# Reading a minibinder interface on a Bsp6I family endonuclease

The surface this binder covered was a stretch of helices and loops, with hydrophobic and aromatic side chains flanked by charged ones. It belonged to a bacterial Bsp6I family restriction endonuclease, and the binder was a 74-residue protein with three helices.

Target sequence: MNVSKVTKDRYTKIIDLYPVWKYLTNHIKNIYTRGVNFHESFSEIIVCYVNDYYLSSGNGSEDALTNDFKKVQIKATSNWNLDITSFGPKSEFDILEFARLDQTQDLLYLYKIPIDDLKMINVNSHNTFEKFQKDGKRPRLSIIKNYIEKYGIKHYAVVSLQTGDIIKSDIA

Starting binder: QHAAADADRRARYREEAEAELDELAEILGLPPEEAEWIRRRFFPNGADDELVEIAFEFLREAAEEVERAARRRQ

Here is the predicted structure of the unmutated complex.
């Protein structure tokens, strides 16, 4: 098991790379109408630093571990209004960390979703996340629409990608 | 002697990384001042930094997207 804590230096460095990604994705969009994917290292490093998770360095099923070794899956979207988030048909984890980028303000909003909540979310009108996985299918759904907006879920933290400042919320 | 060998490896890696950045900047159509701004951000601490490799991953992805888009227009 290759896991490690994210140092402040590593966190600071990934924050420093964000302006490069932002410039590049916008430069490409201006020419070709498609941007560059928001690289998973941004959300993985940032989420693990904020939560003091162990970050996995392998290609294993989990992206991170909590201090008490619960399995964490980390997903992100650079589209504030609508995501299409995909999961493995056999992936097993306890917590979904979902990072939602507001590119206008350069703020990354962090949401924490227990697996028990995720399992009950409808992927379509007939089947839940849990049903999709039990059938060996890959769930693809909007976490924004089907969970966050539907149930009024609040973020637990906001990270400034300009400064690296972390603002933790008093969550209801 | 280990220090000299390490310095040589770092210098060679940096030289190769800067050459790749020049190539990618040309493909991406980056203005010279923007390419220089990116270079200064990548290399203040040396070219063997893990985070520099992450940056090259998304630069290469961007270059591939530009090339795919150009082919779609033919």
């Amino acid at each position: 098991m290759n896991v490690s804590k994210v140092t402040k230096d590593r966190y600071t460095k990934i924050i420093d790379l964000y302006p490069v990604w932002k410039y590049l994705t916008n430069h490409i969009k201006n020419i070709y109408t498609r941007g560059v994917n928001f690289h998973e290292s941004f959300s993985e490093i940032i989420v693990c630093y904020v939560n003091d998770y162990y970050l996995s360095s392998g290609n294993g099923s989990e992206d991170a571990l909590t201090n008490d070794f619960k399995k964490v899956q980390i997903k992100a979207t650079s589209n504030w209004n609508l995501d299409i988030t995909s999961f493995g048909p056999k992936s097993e984890f306890d917590i979904l960390e979902f990072a939602r980028l507001d590119q206008t303000q350069d703020l990354l909003y962090l949401y924490k979703i227990p697996i028990d909540d995720l399992k009950m979310i409808n992927v379509n009108s007939h089947n839940t996340f849990e049903k999709f996985q039990k059938d060996g299918k890959r769930p693809r759904l909007s976490i924004i629409k089907n969970y966050i907006e539907k149930y009024g879920i609040k973020h637990y933290a906001v990270v400034s990608l300009q400064t690296g400042d972390i603002i933790k919320s008093d969550i209801a | 002697q280990h220090a000299a060998a390490d310095a040589d490896r770092r210098a060679r890696y940096r030289e190769e990384a800067e050459a790749e950045l020049d190539e990618l900047a040309e493909i991406l159509g980056l203005p010279p001042e923007e390419a220089e701004w990116i270079r200064r951000r990548f290399f203040p601490n040396g070219a063997d930094d893990e985070l520099v490799e992450i940056a090259f991953e998304f630069l290469r992805e961007a270059a591939e997207e530009v090339e795919r888009a150009a082919r779609r227009r033919q």

All structures and binding outcomes here were computed predictions, never measurements. Each variant was built on the best binder so far, the working design, and compared with it. Mutations always refer to the binder.

## 1. W37V

Trp37, in the binder's second helix, lay against target Pro19, Val20 and Tyr23. W37V probably impaired binding. Valine kept no steady contact, apparently being too short to cover the patch spanned by the indole ring.

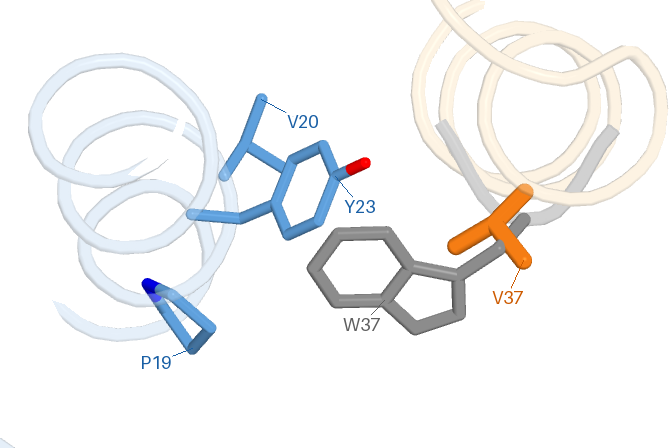
W37V beside target Pro19, Val20 and Tyr23, with the old side chain gray, the new one orange and target residues blue. The close-ups each come from a single predicted structure, whose polar contacts are dashed; only those that persist from model to model count as bonds in the text.

## 2. L30I

Binder loop residue Leu30 touched target Tyr23 and His27. With L30I, the binder was predicted to hold about as tightly as the working design, which stayed unchanged. Isoleucine lost His27, but binder Glu34 and Ile38 made new contacts with Tyr23, perhaps compensating.

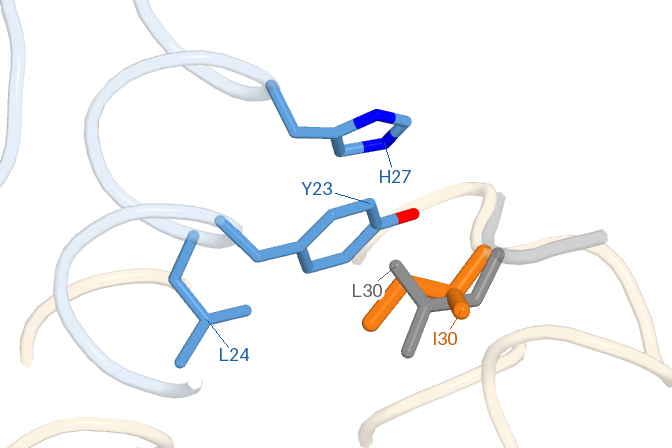
L30I with target Tyr23, Leu24 and His27.

## 3. E50Q/I54A/A55G/R73F

In the binder's third helix, Glu50 formed a salt bridge with target Arg10, while Ile54 contacted Ile14, Leu17, His39 and Ser41. Binder Ala55 touched Leu17, and Arg73 touched Tyr32. This variant was a far weaker predicted binder. Phe73 retained Tyr32, but the salt bridge vanished and positions 54 and 55 lost steady contact. Stripping hydrophobic packing plausibly contributed, though no mutation was isolated.

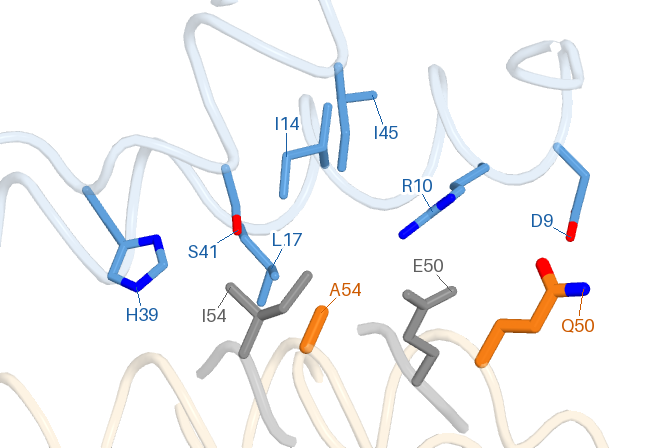
I54A and E50Q near target Arg10, Ile14, Leu17, His39 and Ser41.

## 4. W37A/F42H/L51S/F58I

Binder Trp37 covered the target's Pro19 patch, Phe42 touched Val20, and Leu51 met Lys13, Ile14 and Leu17. Binder Phe58 nestled among target Val20, Trp21, Leu24, His39 and Phe42. In predicted binding, the combination was a large step backward. No reliable pose emerged, possibly because so much hydrophobic surface disappeared at once.

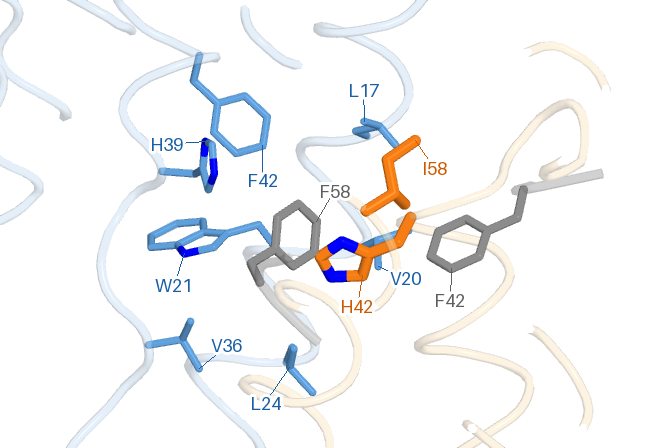
F58I and F42H, overlaid on the earlier pose, near target Leu17, Val20, Trp21 and Leu24.

## 5. I38N

Ile38, in the binder's second helix, rested on target Val20. I38N probably impaired binding severely. The model could not place the binder confidently. Asparagine's amide needs hydrogen-bond partners that a valine side chain cannot offer, a likely reason for the loss.

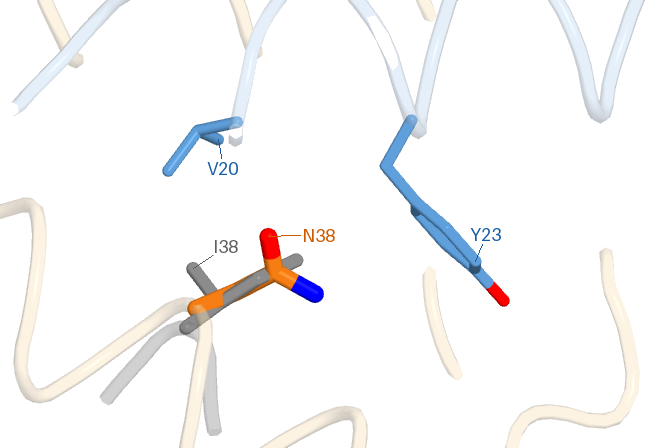
I38N with target Val20 and Tyr23.

## 6. H2E/F58L/E61A/A70R

Binder His2 and Ala70 had no steady target contacts, Phe58 filled the pocket by target Trp21, and Glu61 hydrogen-bonded to target Asn37. Predicted binding was about the same, and the variant was not adopted. Leu58 reached target Leu17, Trp21, His39 and Phe42, while Ala61 gave up the hydrogen bond. In this combination, the pocket apparently needed no aromatic ring.

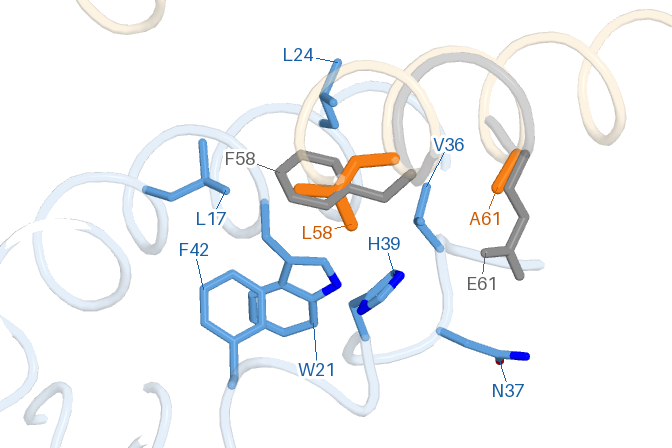
F58L and E61A near target Leu17, Trp21, Asn37, His39 and Phe42.

## 7. L51S/R73Q

Binder Leu51 lay against target Lys13, Ile14 and Leu17, and the C-terminal Arg73 against Tyr32. The variant was a stronger predicted binder and became the working design. Both new side chains only grazed the target, and binder Ala55 loosened from Leu17, so the contacts did not explain the gain.

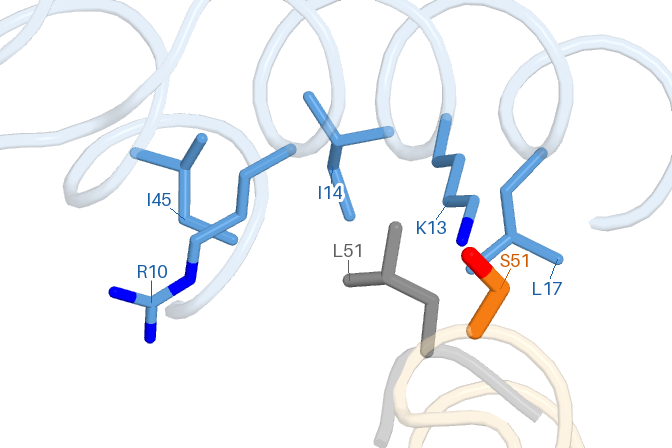
L51S near target Lys13, Ile14 and Leu17.

## 8. F42W

Binder Phe42 now touched target Leu17 and Val20. In modelled binding, F42W was a step backward. Tryptophan merely brushed both residues, suggesting that its larger ring could not settle into the same space.

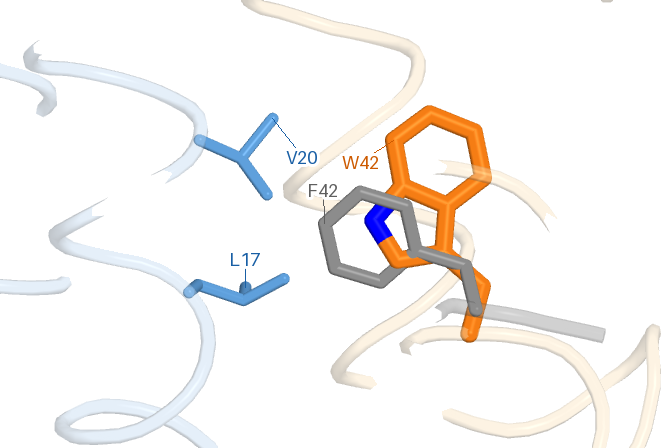
F42W with target Leu17 and Val20.

## 9. W37F/R41F/F42Y/L59F

Binder Trp37 and Phe42 shared target Val20, Arg41 hydrogen-bonded to the backbone of target Asp16, and Leu59 touched target Leu24. Together these mutations probably impaired binding greatly. Phe59 kept its partner and Phe41 reached Val20, but the hydrogen bond disappeared, Phe37 lost steady contact, and binder Tyr42 and Ile38 loosened from Val20. The new rings may have disrupted one another's fit.

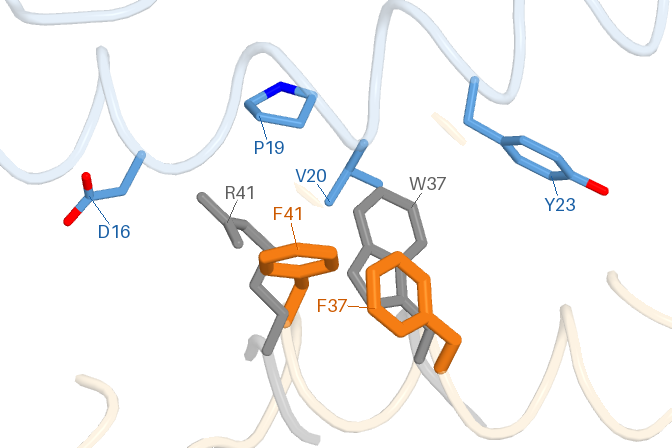
R41F and W37F near target Asp16, Pro19, Val20 and Tyr23.

## 10. L59A/E65D

In the binder's third helix, Leu59 contacted target Leu24 and Glu65 formed a salt bridge with target Arg34. With both mutations, the binder was expected to hold much more loosely. Ala59 made no steady contact, and Asp65 traded Arg34 for target Val36 and the Asn37 backbone. Binder Ile54 also lost three partners, hinting that the helix had shifted.

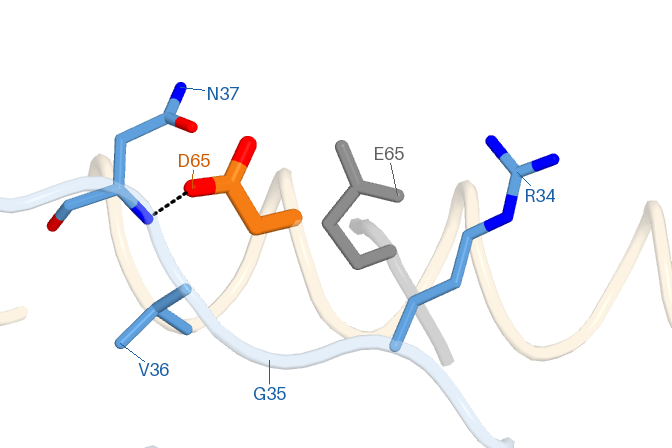
E65D near target Arg34, Val36 and Asn37.

## 11. F58Y/A62E

Binder Phe58 occupied the target's Trp21 pocket, and Ala62, one turn along, touched target Leu24. This variant was a much weaker predicted binder. It had no dependable pose. Both mutations brought polar groups to a largely hydrophobic surface, where shedding water would probably be costly.

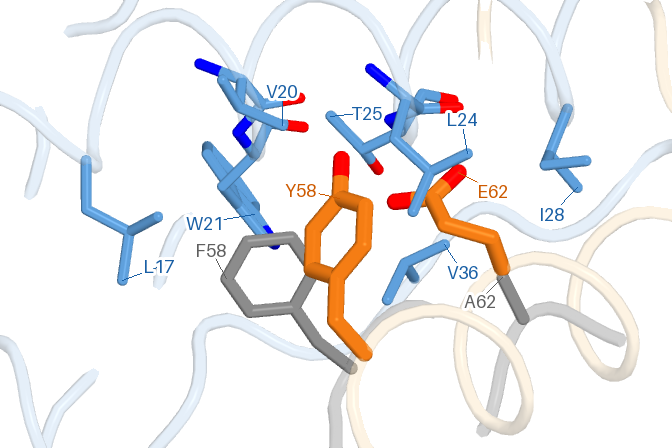
F58Y and A62E, overlaid on the earlier pose, near target Trp21, Leu24 and Ile28.

## 12. D49N/F58Y

Binder loop residue Asp49 had no steady target contact at this stage, whereas Phe58 had five partners. In predicted binding, the pair was a major setback. Again the pose was uncertain. Tyrosine's hydroxyl, shared with the previous variant, was the likelier cause, although F58Y was never tried alone.

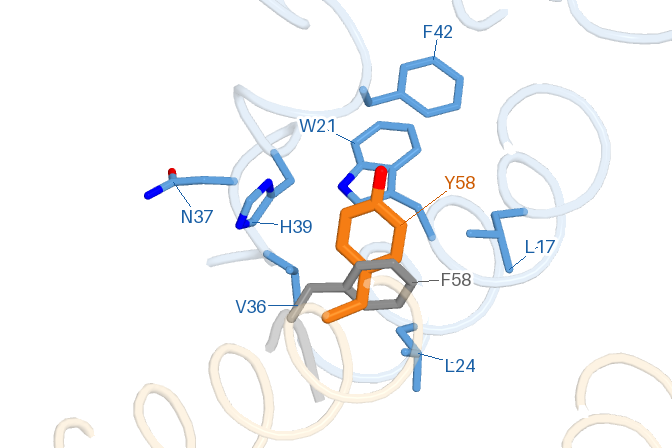
F58Y near target Leu17, Trp21, Leu24, His39 and Phe42.

## 13. L30K/F42W/E50D/L59I

Binder Leu30 touched target Tyr23 and His27, Phe42 met Leu17 and Val20, Glu50 paired with Arg10, and Leu59 contacted Leu24. These mutations probably weakened binding sharply. No convincing pose remained. F42W had been unfavorable alone, and the other three may have compounded the loss.

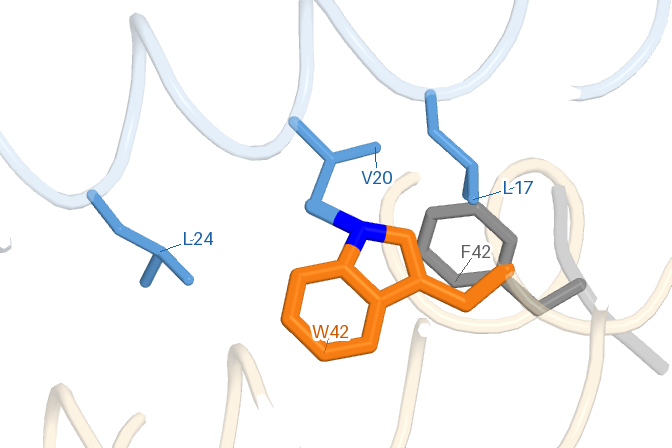
F42W with target Leu17, Val20 and Leu24.

## 14. L28M/E34I/I38Y/F58A

Binder Leu28 contacted target Leu24 and, through a backbone hydrogen bond, His27. Binder Glu34 touched Tyr23, Ile38 touched Val20, and Phe58 filled the pocket. The variant was predicted to bind far more loosely. Its placement was unresolved, but emptying the pocket while crowding Val20 offered a plausible explanation.

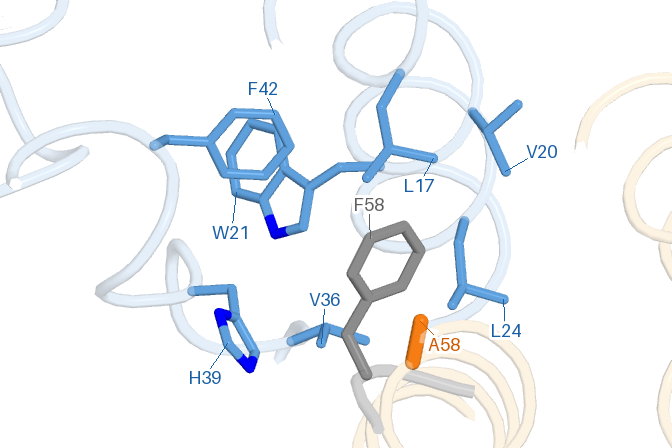
F58A, overlaid on the earlier pose, near target Val20, Trp21, Leu24, His39 and Phe42.

## 15. A55L

Ala55, in the binder's third helix, only skimmed target Leu17. The A55L variant was a stronger predicted binder and became the working design. Leucine packed against Leu17, probably filling space that alanine had left open. Binder Asn45 and Ser51 also gained contact with target Lys13, although Arg41 lost its hydrogen bond and Trp37 slipped off Tyr23.

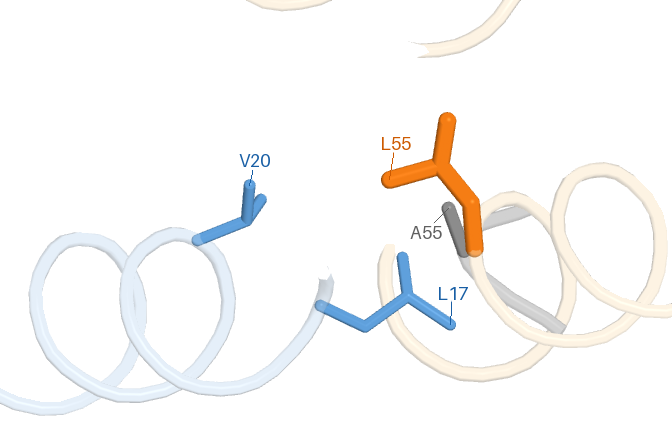
A55L with target Leu17 and Val20.

## 16. L28V/E34V/F42H/A70E

Binder Leu28 contacted target Leu24 and His27, Glu34 touched Tyr23, Phe42 met Asp16, Leu17 and Val20, and Ala70 grazed Tyr32. In predicted binding, this set was an improvement, and all four mutations were carried forward. Val28 kept the backbone bond to His27, Val34 kept Tyr23, and His42 kept Asp16 and Leu17. Glu70 gained a hydrogen bond to Tyr32, and binder Arg41 regained its bond to Asp16. These polar contacts may have helped, but no single mutation could be credited.

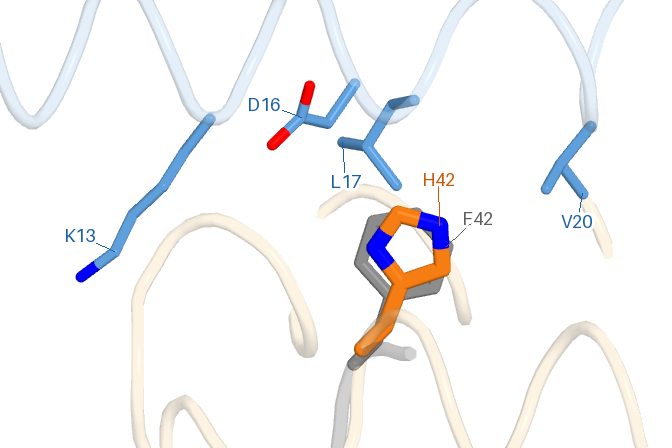
F42H near target Lys13, Asp16, Leu17 and Val20.

## 17. V52A

Val52, in the binder's third helix, had no steady target contact. V52A probably impaired binding. Alanine made none either, but binder Asn45 lost target Lys13 while Leu55 gained Val20. The effect seemed indirect, perhaps arising from the binder's internal packing.

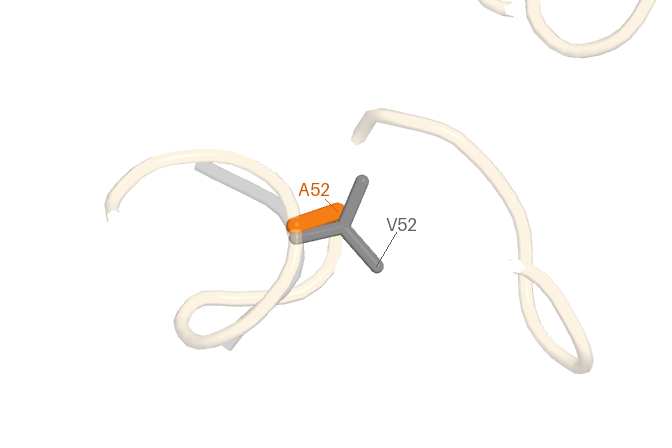
V52A, with no target residue near enough to draw.

## 18. A69G

Ala69, late in the binder's third helix, rested on target Tyr32. With A69G, the binder was expected to hold more loosely. Glycine scarcely reached the ring, and neighboring Glu70 lost its packing and hydrogen bond there. Removing the methyl group probably cost both contact and helix stability.

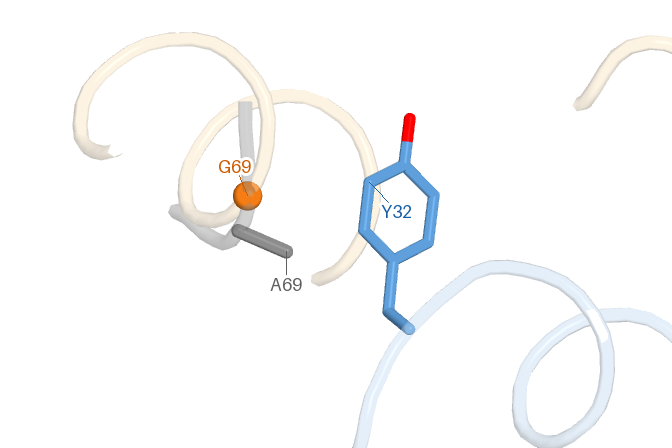
A69G with target Tyr32.

## What the target wanted

Variant 16 was the best design, carrying L28V/E34V/F42H/L51S/A55L/A70E/R73Q. Its modelled interface was confident, and its predicted binding far better than the starting binder's.

Final binder: QHAAADADRRARYREEAEAELDELAEIVGLPPEVAEWIRRRHFPNGADDESVEILFEFLREAAEEVERAERRQQ

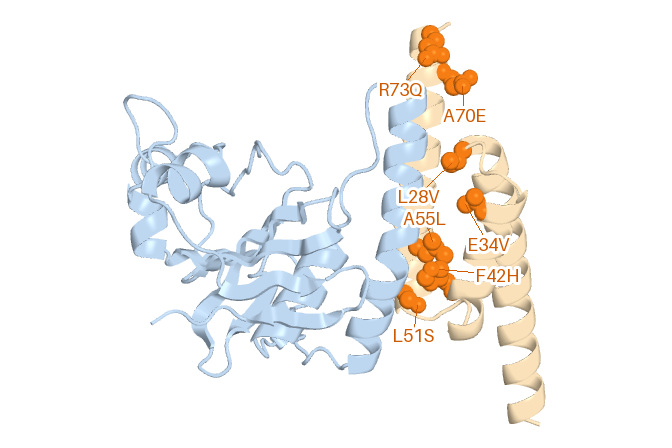
The final complex, with the target pale blue, the binder pale orange and side chains changed from the start as orange spheres.

The predictions favored a hydrophobic center over target Leu17, Val20, Trp21 and Leu24. On the binder, this meant Trp37 and Ile38 on Val20, Ile54 and Leu55 on Leu17, Leu59 on Leu24, and Phe58 in the pocket, where leucine was tolerated in one combination.

Around that center, the favored design used polar partners: binder Asp49 for target Lys13, Glu50 for Arg10, Arg41 for Asp16, Glu57 for His39 and Glu70 for Tyr32, with Ala69 supporting the same ring. Serine at binder position 51 and histidine at 42 each appeared in both a favorable and an unfavorable combination, so their value was not established individually.

The predictions argued against shrinking binder Trp37, Val52 or Ala69, putting asparagine at 38, or enlarging position 42 to tryptophan. Tyrosine at 58 and replacements for Leu59 also looked risky, though that evidence came only from combined mutations.